# Tuning an antibody against an anti-sigma factor antagonist

The target is an anti-sigma factor antagonist, or possibly one domain of it, from unclassified Candidatus Rokubacteria: MEIAVRRESSLIIVDMAGEIDVNAVARIRDTLGDLTKAASPQIVVNLTGATYIDSSGLGILMAARREALKGGGRLALCGMTKDVRMVLELTRLNKFFEIYDDEATARARFT

The starting binder is an antibody Fv: VH: EVQLVESGGGLVQPGGSLRLSCAASGFTSIFRRMSWVRQAPGKGLEWVATINLRSGDTYYLDSVKGRFTISRDSSKNTLYLQMNSLRAEDTAVYYCAPGLGFLFSYWGQGTLVTVSS VL: DIQMTQSPSSLSASVGDRVTITCKASQNIYLNLAWYQQKPGKAPKTLIYLAEMLHTGVPSRFSGSGSGTDFTLTISSLQPEDFATYFCLQHYSLPLTFGQGTKVEIK

The site is mostly helical. Target Ser55 and Ser56 begin a helix that continues through Gly59, Ile60 and Ala63, with hydrophobic Leu90 and Leu93 nearby. Around this surface lie the acidic loop residues Glu19, Asp21 and Asp54 and the basic Arg29, Arg66 and Arg92.

Residues are numbered sequentially along each chain, not by an antibody scheme. All structures and binding effects here come from calculation, not experiment. Each step changes the best design so far and is compared with it.

## Step 1: Heavy-chain Arg33Lys

Arg33Lys, in CDR-H1, is predicted to strengthen binding. Arginine forms a salt bridge with target Asp21, whereas lysine pairs with both Asp21 and Asp54. The charge is unchanged, so the gain probably comes from how the compact amino group fits between these carboxylates. The change is carried forward.

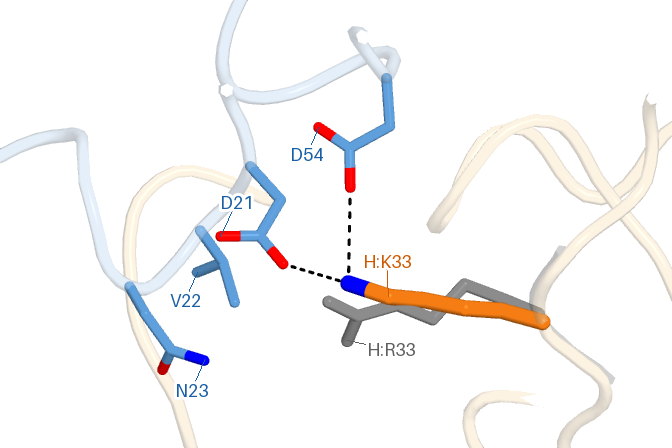
Heavy-chain Arg33Lys near target Asp21 and Asp54, with the old side chain gray, the new one orange and target residues blue. In every panel, a dashed line is a polar contact in that particular model; a bond that most other predictions lack is treated as absent in the text.

## Step 2: Light-chain His91Ser

Predicted binding is about the same with His91Ser in CDR-L3. Serine loses histidine's packing against target Ser55 but retains the hydrogen bond from its own backbone to target Ser56. The ring appears dispensable here, but removing it gains nothing, and histidine stays.

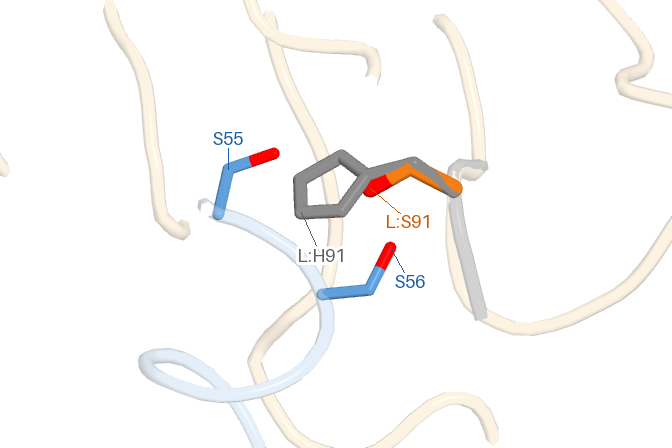
Light-chain His91Ser beside target Ser55 and Ser56.

## Step 3: Light-chain Asn32Ile

In CDR-L1, Asn32Ile is predicted to strengthen binding. Asparagine hydrogen-bonds to the backbone of target Ser56 and rests against Gly59. Isoleucine gives up that bond but covers both Gly59 and Ile60. Nearby, light-chain His91 gains a hydrogen bond to target Ser56, and light-chain Leu50 shifts from target Leu58 to Gly59.

Glycine leaves a helix face open to close approach, and a branched hydrocarbon plausibly suits this patch better than an amide. Ile32 joins the best design so far.

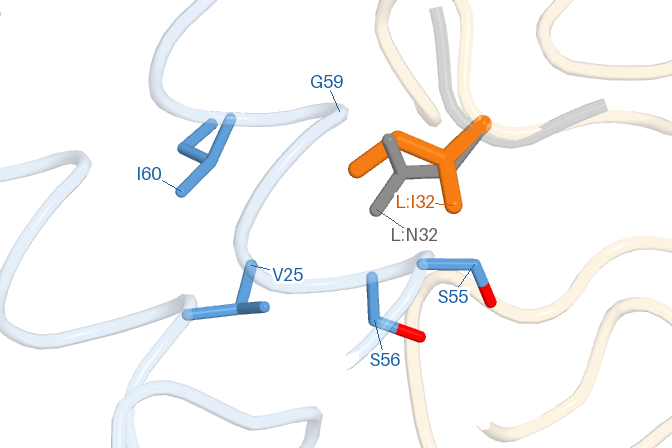
Light-chain Asn32Ile against target Ser56, Gly59 and Ile60.

## Step 4: Heavy-chain Ser29Tyr

Ser29Tyr, in CDR-H1, leaves predicted binding essentially unchanged. Serine has no stable contact, while tyrosine lies against target Asp83 and hydrogen-bonds to it. Heavy-chain Ile30 trades target Leu90 for Tyr52 and Asp83, and heavy-chain Tyr59 loses its packing with target Asn23. Gains and losses may cancel, and the change is dropped.

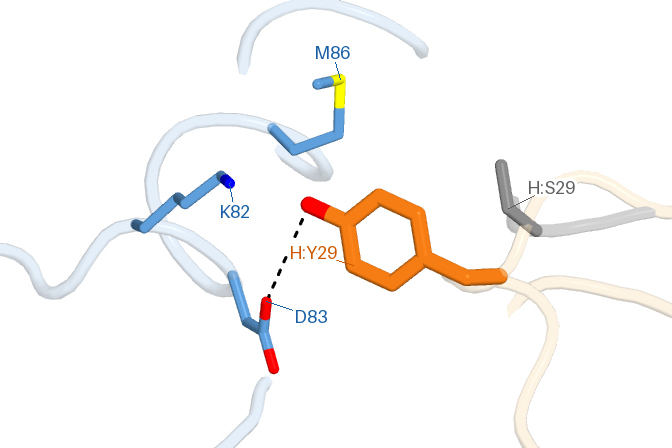
Heavy-chain Ser29Tyr near target Lys82, Asp83 and Met86.

## Step 5: Heavy-chain Ile30Val

Shortening the next residue, Ile30Val, has little predicted effect on binding. Isoleucine touches target Leu90. Valine also reaches Met86 and Val87, and its backbone hydrogen-bonds to target Tyr52. Either branched side chain seems to suit this hydrophobic patch, and isoleucine remains.

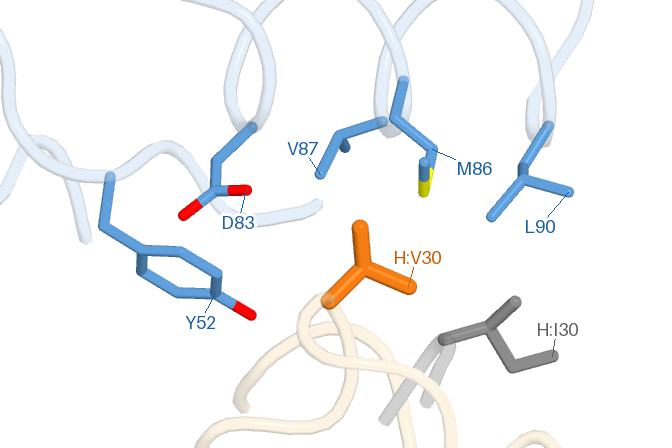
Heavy-chain Ile30Val among target Tyr52, Met86, Val87 and Leu90.

## Step 6: Light-chain Tyr92Lys

Tyr92Lys, in CDR-L3, is predicted to weaken binding sharply. Tyrosine lies against target Val25 and hydrogen-bonds to Arg29. Lysine still touches Val25, but replaces the hydrogen bond with a positive charge close to that arginine. Packing is also lost between light-chain Leu31 and target Ala63, light-chain Leu50 and target Gly59, and heavy-chain Tyr59 and target Asn23.

Repulsion is a likely cause, although this change cannot separate it from the loss of the ring and hydroxyl. Tyrosine is retained.

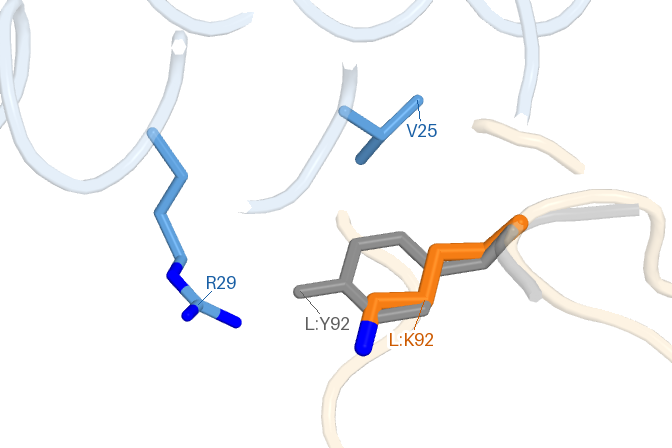
Light-chain Tyr92Lys beside target Val25 and Arg29.

## Step 7: Light-chain Tyr30Phe

With Tyr30Phe in CDR-L1, predicted binding holds steady. Both rings lie against target Arg29, Ile60 and Ala63, suggesting that the hydroxyl contributes little. Heavy-chain Leu100 picks up contact with target Leu90, without evident benefit. The change is not kept.

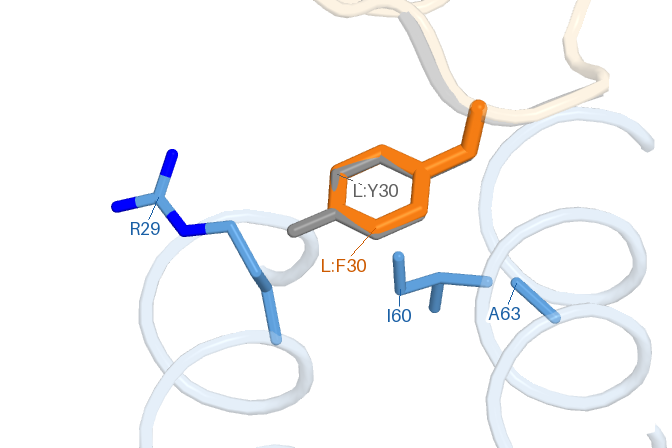
Light-chain Tyr30Phe against target Arg29, Ile60 and Ala63.

## Step 8: Light-chain Leu31Ser

Leu31Ser, also in CDR-L1, makes no clear difference to predicted binding. Leucine covers target Gly59, Met62 and Ala63, whereas serine only grazes Arg66. In the heavy chain, backbone hydrogen bonds to target Ser55 pass from Leu100 to Gly101, and Ile30 leaves target Leu90. The contacts do not explain why losing this packing costs so little. Leucine stays.

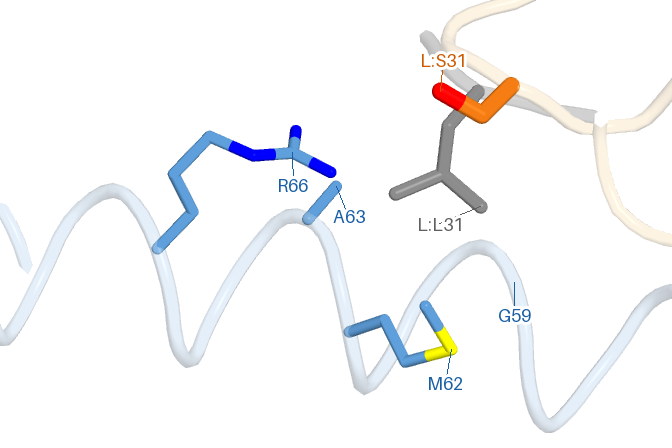
Light-chain Leu31Ser near target Gly59, Met62, Ala63 and Arg66.

## Step 9: Heavy-chain Ser55Gly

Ser55Gly, in CDR-H2, is predicted to be neutral for binding. Neither residue makes a lasting contact with the target, so removing the side chain has little to disturb. Serine is left in place.

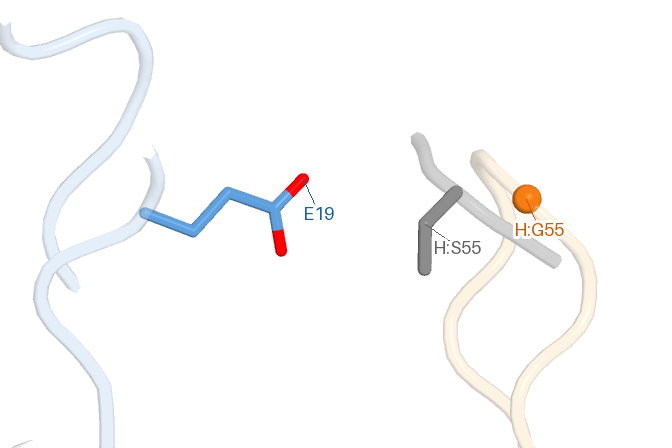
Heavy-chain Ser55Gly with target Glu19.

## Step 10: Heavy-chain Arg54Asn

The neighboring change, Arg54Asn, also leaves predicted binding about level. Arginine forms a salt bridge with target Glu19 in the starting model, but in the best design so far it only brushes Thr51 and Asp83. Asparagine makes glancing contact with Glu19. Such shifting contacts suggest a minor role, and the change is set aside.

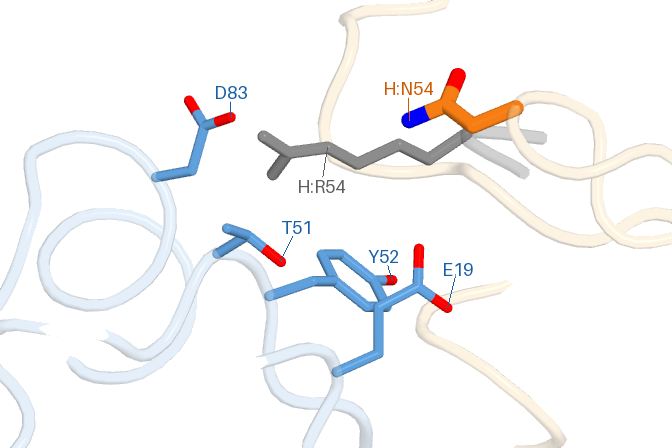
Heavy-chain Arg54Asn near target Glu19, Thr51 and Asp83.

## Step 11: Light-chain Leu31Thr

Leu31Thr scarcely alters predicted binding. In place of leucine's packing against target Gly59, Met62 and Ala63, threonine just skims Gly59 and Arg66. Heavy-chain Leu100 loses its hydrogen bond to the backbone of target Ser55, and heavy-chain Phe102 leaves target Val22. Together with the serine result, this suggests that the position tolerates small polar residues. Leucine again stays.

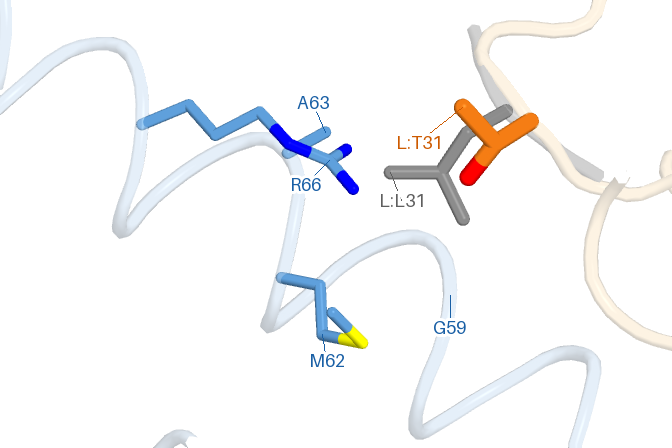
Light-chain Leu31Thr near target Gly59, Met62, Ala63 and Arg66.

## Step 12: Heavy-chain Ser29Arg

No appreciable shift in binding is predicted for Ser29Arg. Like serine, arginine finds no stable partner on the target, so its added charge seems to go unused. It is not adopted.

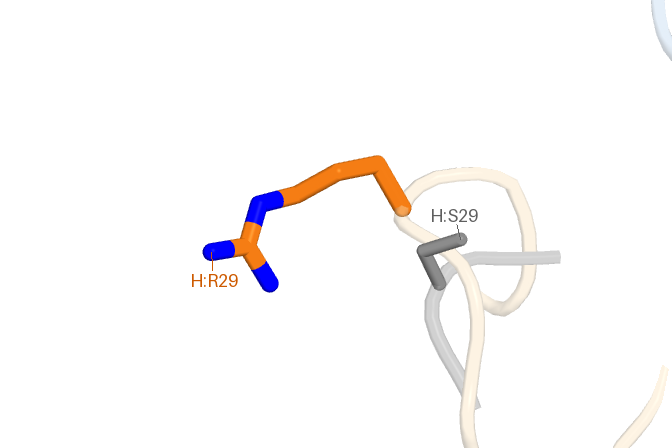
Heavy-chain Ser29Arg, with the old binder laid onto the new pose and no target residue close enough to be drawn.

## Step 13: Heavy-chain Asn52Lys

Asn52Lys, in CDR-H2, gives much the same predicted binding. Asparagine hydrogen-bonds to target Glu19, while lysine lies against it and forms salt bridges with Glu19 and Asp21. Heavy-chain Gly101 replaces Leu100 in bonding to target Ser55, heavy-chain Leu100 replaces Ile30 at target Leu90, and light-chain Leu50 gains contact with target Ser55.

Heavy-chain Lys33 already engages target Asp21, so another cation may merely repay the cost of shedding its water. Asparagine remains.

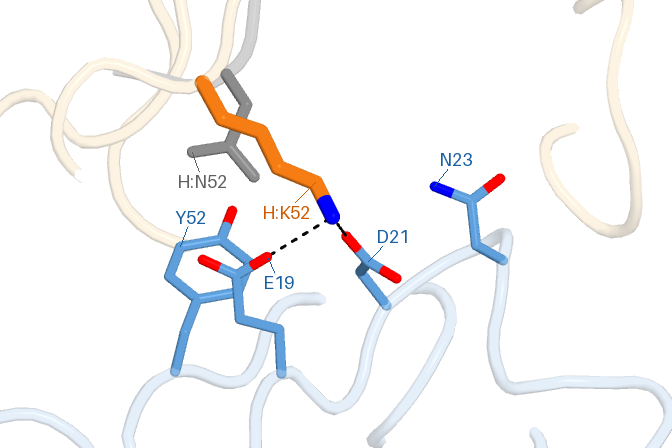
Heavy-chain Asn52Lys beside target Glu19 and Asp21.

## Step 14: Heavy-chain Ser55Lys

Predicted binding hardly moves with Ser55Lys. Unlike serine, lysine reaches target Glu19, but it forms no salt bridge. With glycine equally tolerated, this position appears peripheral, and serine stays.

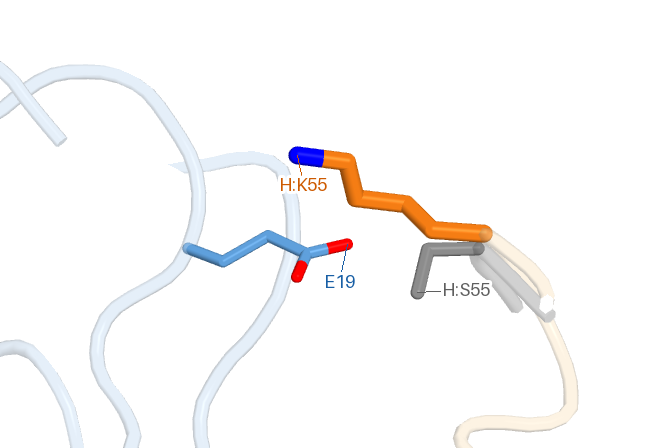
Heavy-chain Ser55Lys near target Glu19.

## Step 15: Heavy-chain Leu103Pro

Leu103Pro, in CDR-H3, is predicted to strengthen binding. Leucine rests against target Ser55 and hydrogen-bonds to it through its own backbone, whereas proline makes only faint contact. Within the heavy chain, Gly101 takes over Leu100's backbone hydrogen bonds to target Ser55, and Leu100 replaces Ile30 against target Leu90.

A similar rearrangement brings no gain in step 13, so contacts alone do not explain the result. Proline restricts backbone rotation and may hold the loop in a favorable shape. The change is carried forward.

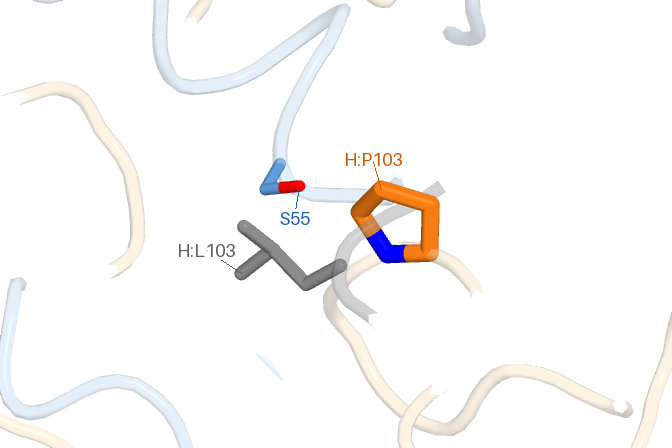
Heavy-chain Leu103Pro beside target Ser55.

## Step 16: Light-chain Met53Phe

Met53Phe, in CDR-L2, is predicted to leave binding about where it is. Both side chains contact target Leu93 and Phe96, and heavy-chain Phe102 gains contact with target Thr91. The patch seems to accept a flexible or an aromatic hydrophobic group equally well. Methionine is retained.

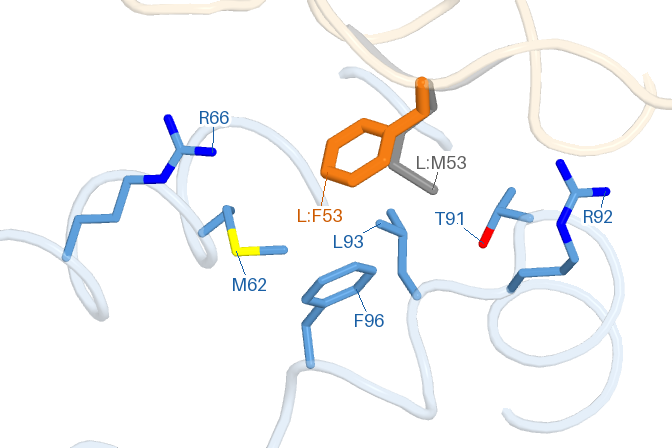
Light-chain Met53Phe against target Leu93 and Phe96.

## The final design

The best design overall combines heavy-chain Arg33Lys + Leu103Pro with light-chain Asn32Ile: VH: EVQLVESGGGLVQPGGSLRLSCAASGFTSIFRKMSWVRQAPGKGLEWVATINLRSGDTYYLDSVKGRFTISRDSSKNTLYLQMNSLRAEDTAVYYCAPGLGFPFSYWGQGTLVTVSS VL: DIQMTQSPSSLSASVGDRVTITCKASQNIYLILAWYQQKPGKAPKTLIYLAEMLHTGVPSRFSGSGSGTDFTLTISSLQPEDFATYFCLQHYSLPLTFGQGTKVEIK

It is predicted to bind much more strongly than the starting antibody, and its interface is modelled with confidence.

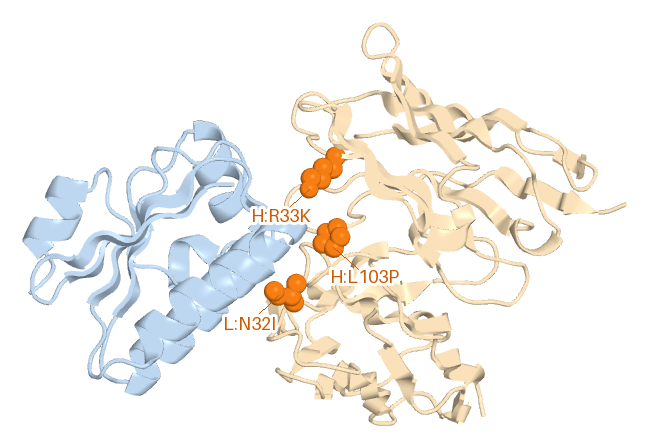
The final complex, with the target pale blue, the binder pale orange and side chains that differ from the start as orange spheres.

## What this target wants from a binder

The predictions favor hydrophobic cover over target Gly59 and Ile60, supplied by isoleucine at light-chain 32 and an aromatic ring at light-chain 30. They favor tyrosine at light-chain 92, against target Val25 and hydrogen-bonded to Arg29. Lysine there, and probably positive charge near Arg29 generally, is to be avoided.

On the acidic side, they favor lysine at heavy-chain 33, whose salt bridge to target Asp21 persists in the final model. Extra positive charge at heavy-chain 29, 52 or 55 offers no predicted advantage. In CDR-H3, proline is favored at 103, with the backbone of Gly101 bonding to target Ser55 and Leu100 covering target Leu90.

Methionine or phenylalanine at light-chain 53 suits target Leu93 and Phe96. The final model also pairs light-chain Tyr49, Glu52 and Thr56 with target Thr91, Arg66 and Arg92, respectively, though these positions are untested. Light-chain 31 and 91 and heavy-chain 30 and 54 tolerate the smaller residues tried. Overall, the predictions favor side chains that fit the local surface and loop shape, since added contacts alone often bring no gain.